Q: The target is a predicted Fe-Mo cluster-binding protein of the NifX family, from Desulfuromusa.

Target sequence: MLIAIASKSGELVDQHFGQAEMFRIYDYKKDNPQQISAVSVNKFSDETPGHSFSEQRFSQVVAALQGCRAVAVSQIGEIPEQQLILSGIQPVKTQATIVEALKLAHDSVCTGKCQGGSVPGGCPHQ

Starting minibinder: QSPEEEREEINFMFDNLDGGLEGFLRILEEKAKRRGMSRSQRRMGRRYFRRRLRRLRQLRDQGRYDEFRDKARNLIAFMIILLAQ

A: All structures and binding effects here come from calculation rather than experiment.

Q: What does Y48H/R52H do to the binder?

A: It is predicted to weaken binding. Binder Tyr48 lies against target Ile79, Gln83 and Leu86 and hydrogen-bonds to Gln83. The smaller histidine loses Gln83 and bonds to Gln82 instead, while His52 gives up arginine's faint contact with Ile79. A new salt bridge from binder Arg51 to target Glu78 apparently cannot compensate.

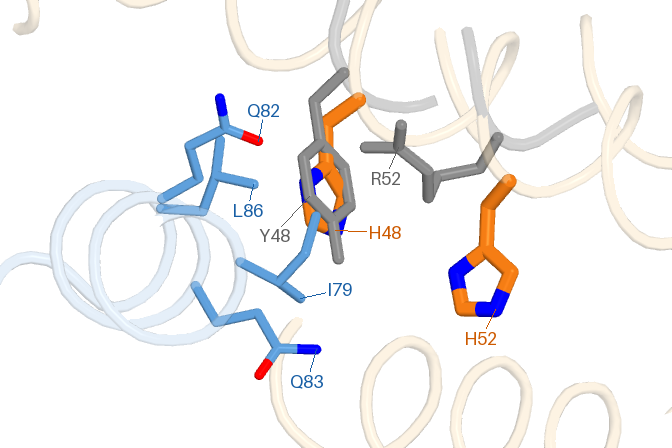
Y48H/R52H near target Ile79, Gln82, Gln83 and Leu86, with old side chains gray, new ones orange and target residues blue. Throughout, dashed lines are the polar contacts of just the one model drawn; a bond that most other predictions lack is treated as absent in the text.

Q: And M44L/G45A, in the binder's second helix?

A: The calculation favors it, and it becomes the parent. Leu44 meets target Gln82, Ile85 and Leu86 just as methionine does, Ala45 still only grazes Leu86, and binder Met37 loosens its contact with Leu86. The contacts offer no explanation, though alanine may steady the helix and leucine has less flexibility to lose on binding.

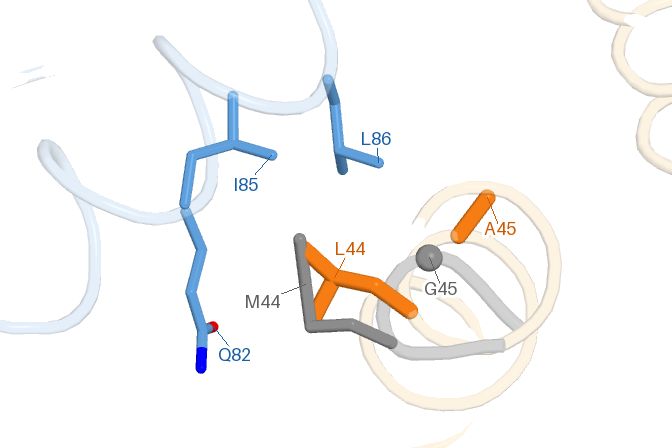
M44L/G45A beside target Gln82, Ile85 and Leu86.

Q: How does Y48L/R52H/A77V/F78D fare?

A: Affinity is expected to fall sharply, and no reliable binding arrangement emerges. Both aromatic rings covering target Leu86 are gone. Binder Phe78, in the third helix, also contacts target Phe58 and Gln83, and a charged aspartate probably suits that largely nonpolar site poorly.

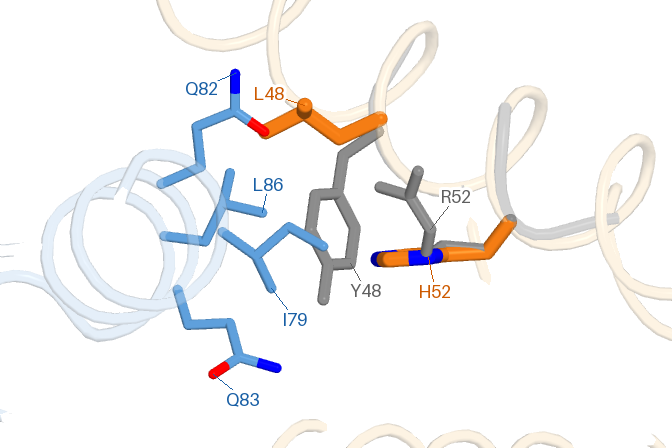
Y48L/R52H overlaid on the parent, with target Ile79, Gln82, Gln83 and Leu86.

Q: What about Y48R/F49M/R73K/A77L?

A: It is strongly disfavored by the calculation, which cannot place the binder with confidence. The parent's Phe49, Arg73 and Ala77 make little or no target contact, so suspicion falls on swapping Tyr48's ring for a flexible, charged chain beside target Leu86.

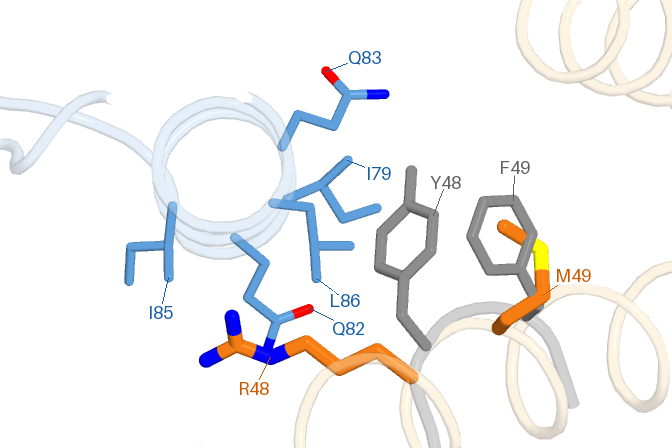
Y48R/F49M overlaid on the parent, with target Ile79, Gln82, Gln83, Ile85 and Leu86.

Q: What happens with M37V/Q41F/L44W/R73N?

A: Binding is predicted to weaken greatly, leaving the complex ill defined. The parent's Gln41 and Leu44 both rest on target Ile85, and two bulky rings may crowd that spot, although the other mutations could contribute.

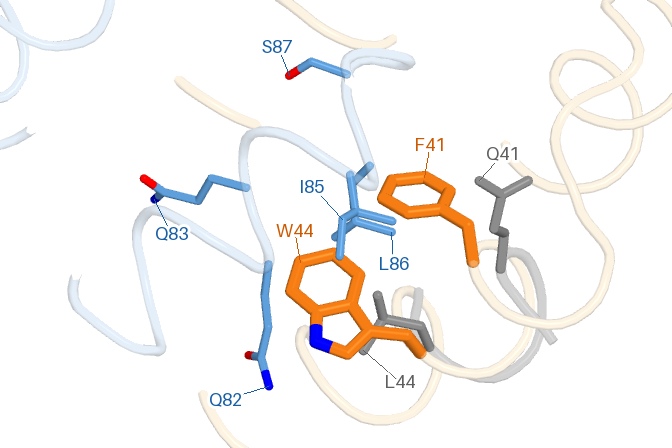
Q41F/L44W overlaid on the parent, with target Gln82, Gln83, Ile85, Leu86 and Ser87.

Q: And Q41L/A77R?

A: This pair is expected to reduce affinity. Leu41, though more hydrophobic, loses glutamine's contact with target Ile85, and Arg77 finds no lasting partner. The binder shifts, taking its Asn74 off target Glu55 and its Leu82 off target Ser87.

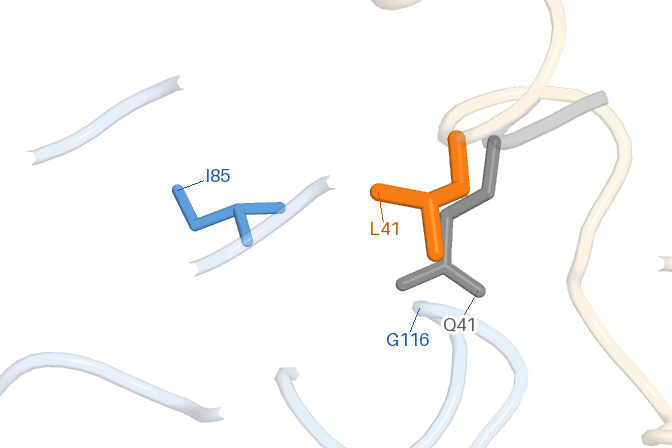
Q41L with target Ile85 and Gly116.

Q: What is the result of Y48M/N74H/F78K/Q85T?

A: The calculation disfavors it heavily. The binder settles in a different position, where none of the four new residues holds a target contact. Losing both rings probably matters, but so may losing binder Asn74's contact with target Glu55 and binder Gln85's hydrogen bond to the backbone of target Ser87.

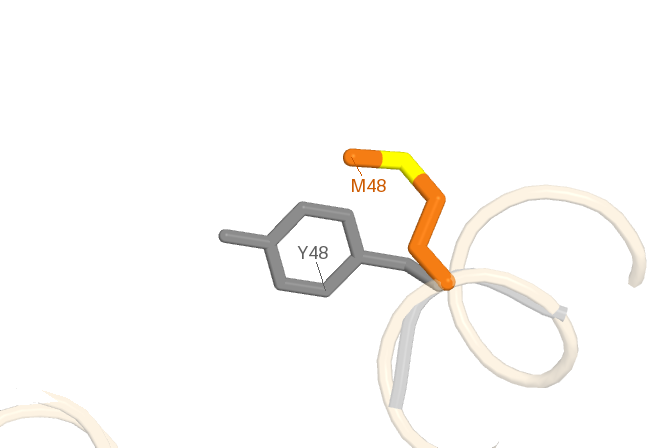
Y48M with the parent overlaid and no target residues drawn.

Q: How about L44K/R64E?

A: A large reduction in affinity is expected, with no dependable model of the complex. Binder Arg64 sits in a loop without steady target contact, so the likelier cause is lysine bringing a charge to where Leu44 covers hydrophobic target Ile85 and Leu86.

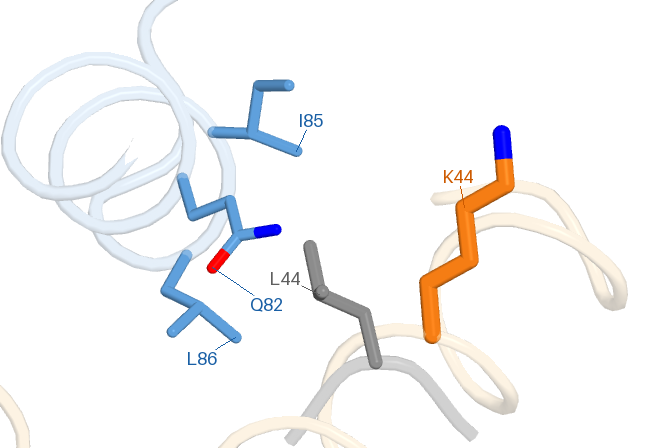
L44K beside target Gln82, Ile85 and Leu86.

Q: What does R73M/L82Y do?

A: It is predicted to weaken binding considerably. Met73 drops arginine's light touch on target Glu55, and Tyr82 keeps target Leu86 but loses Ser87. The binder shifts, perhaps to accommodate the ring. Its Ala77 gains contact with target Glu55 and its Gln85 hydrogen-bonds to Ser87, but its Leu44 leaves target Gln82 and Ile85, and its Tyr48 no longer lies against Gln83.

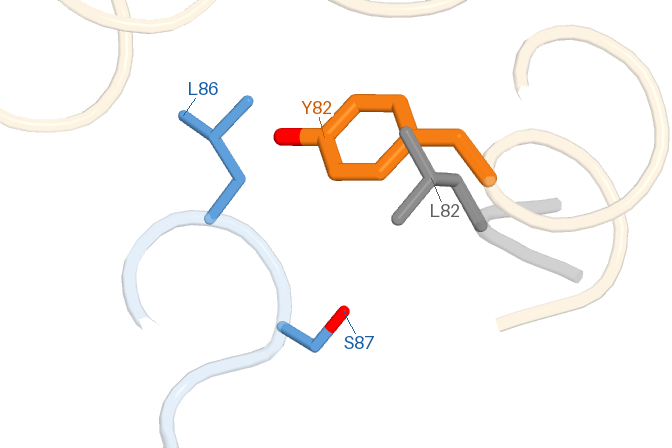
L82Y beside target Leu86 and Ser87.

Q: And Y48N/L82S?

A: This variant is strongly disfavored by the calculation, and its placement is uncertain. The parent's Tyr48 and Leu82 reach target Leu86 from separate helices, and small polar replacements would probably leave it poorly covered.

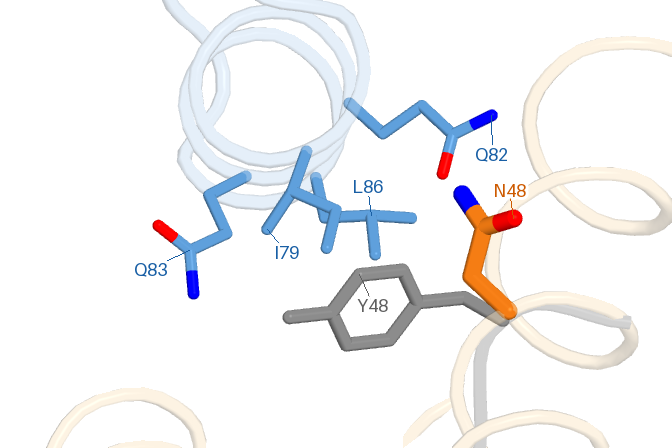
Y48N overlaid on the parent, with target Ile79, Gln82, Gln83 and Leu86.

Q: What comes of Y48H/R73K/A77L/L82I?

A: Affinity is expected to drop steeply, and no convincing complex forms. Histidine again offers less nonpolar surface than binder Tyr48, and isoleucine branches closer to the backbone than binder Leu82, possibly spoiling the fit against target Leu86. The individual effects cannot be separated.

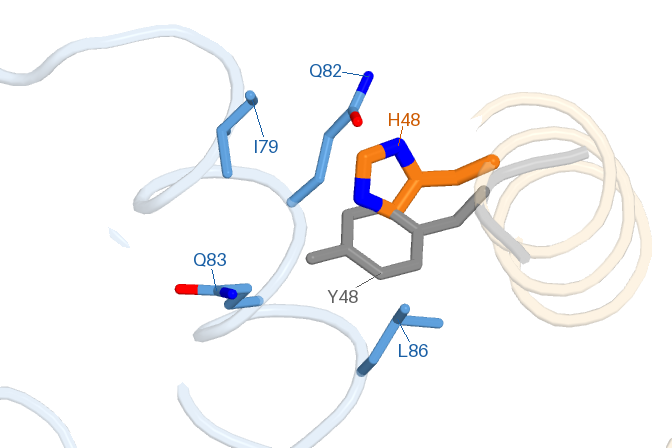
Y48H overlaid on the parent, with target Ile79, Gln82, Gln83 and Leu86.

Q: How does Y48F/K71E/N74G/I81L fare?

A: It is predicted to strengthen binding and becomes the parent. Phe48 forfeits the hydrogen bond to target Gln83 but still lies against Gln82, Gln83 and Leu86, and adds Ile79. Leu81 keeps target Ser59 and also reaches Val62. Position 71 makes no steady contact before or after, Gly74 lets go of target Glu55, and binder Leu82 eases off Ser87. Broader hydrophobic contact may outweigh these losses, but no single mutation can take the credit.

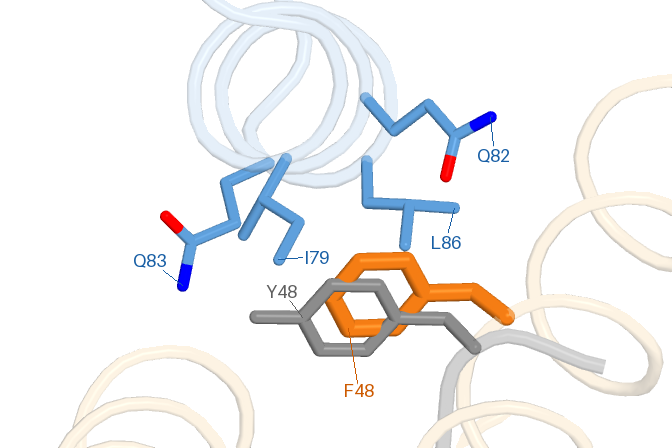
Y48F among target Ile79, Gln82, Gln83 and Leu86.

Q: What about F78Y/L81R?

A: The calculation disfavors this by a wide margin and finds no trustworthy arrangement. Tyrosine adds a hydroxyl where binder Phe78 meets target Phe58, Gln83 and Leu86, and arginine brings charge to Leu81's place by target Val62. Either could be costly to bury.

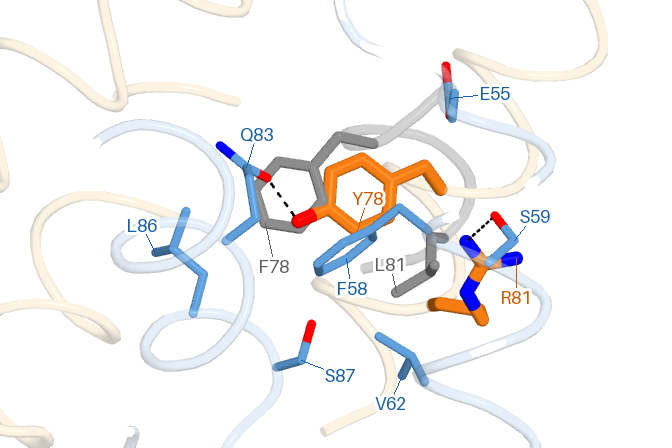
F78Y/L81R with target Glu55, Phe58, Ser59, Val62, Gln83, Leu86 and Ser87.

Q: And L44V/R51T/R73K/F78W?

A: Much weaker binding is predicted, with the binder's position unresolved. Valine may be too short to span target Gln82, Ile85 and Leu86, threonine cannot reproduce the parent's salt bridge from Arg51 to target Glu78, and tryptophan may overfill the site by target Phe58.

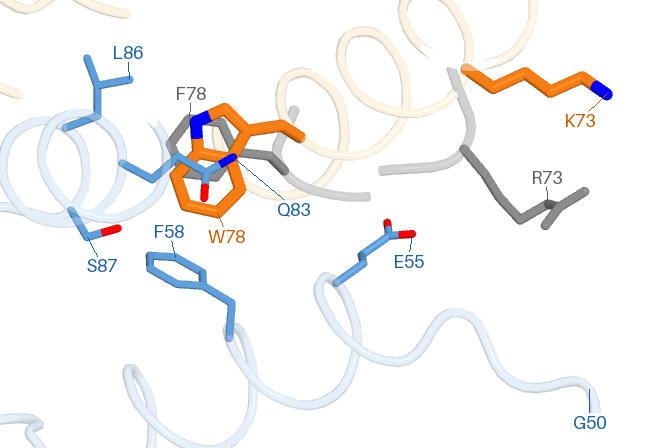
F78W/R73K with target Gly50, Glu55, Phe58, Gln83, Leu86 and Ser87.

Q: What does A45R/F48L do?

A: It is expected to reduce affinity greatly, and the modelled complex is unreliable. Leucine is hydrophobic but may lack the breadth with which binder Phe48 covers target Ile79, Gln82, Gln83 and Leu86. Arginine also puts bulk and charge where binder Ala45 just brushes Leu86.

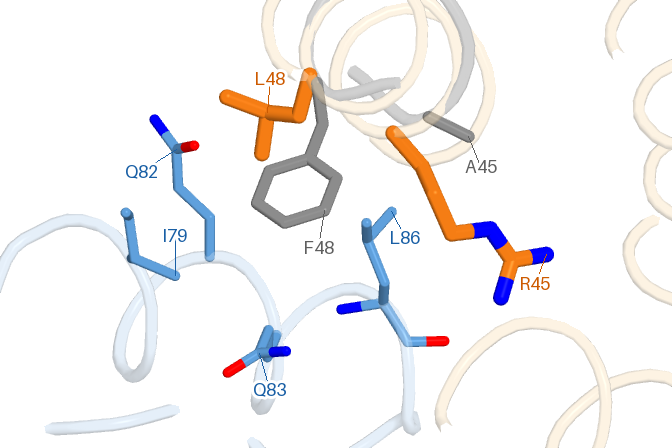
F48L/A45R overlaid on the parent, with target Ile79, Gln82, Gln83 and Leu86.

Q: How about L81E/L82M?

A: The pair is heavily disfavored by the calculation, which settles on no clear placement. The parent's Leu82 only skims target Leu86 and Ser87, so the likelier problem is glutamate's charge replacing Leu81 against target Ser59 and Val62.

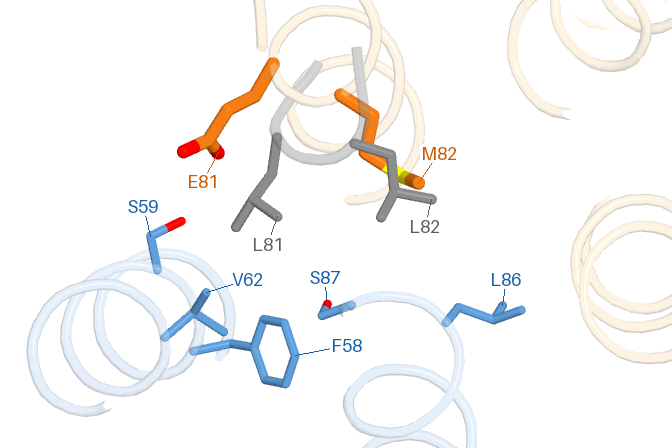
L81E/L82M overlaid on the parent, with target Phe58, Ser59, Val62, Leu86 and Ser87.

Q: Which design is best overall?

A: The one carrying M44L/G45A/Y48F/K71E/N74G/I81L. It is predicted to bind much more strongly than the starting design, with a confidently modelled interface.

Its sequence is: QSPEEEREEINFMFDNLDGGLEGFLRILEEKAKRRGMSRSQRRLARRFFRRRLRRLRQLRDQGRYDEFRDEARGLIAFMILLLAQ

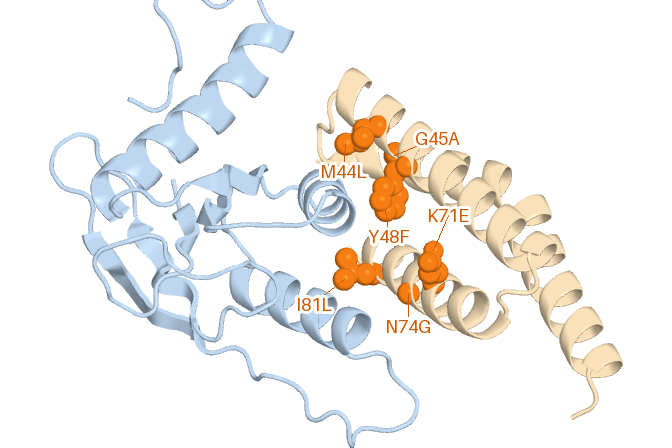
The final complex, with the target pale blue, the binder pale orange and side chains that differ from the start as orange spheres.

Q: What does this target want from a binder?

A: The predictions favor hydrophobic coverage of a helical patch centered on target Leu86. Three binder residues converge there: Leu44, which also meets target Gln82 and Ile85; Phe48, which spans Ile79, Gln82 and Gln83; and Phe78, which reaches Phe58 and Gln83. Binder Leu81 extends the interface to target Ser59 and Val62. Around this core, binder Arg51 pairs with target Glu78, Arg52 rests on target Ile79, and Ala77 on target Glu55.

The calculations thus point to medium-sized nonpolar side chains at binder positions 44 and 81, a six-membered aromatic ring at 48, where the hydroxyl appears dispensable, and phenylalanine at 78. They disfavor variants with charge at any of these four positions, smaller side chains at 48, tryptophan at 44 or 78, or a replacement for binder Leu82. Because every variant combines mutations, each preference remains an inference.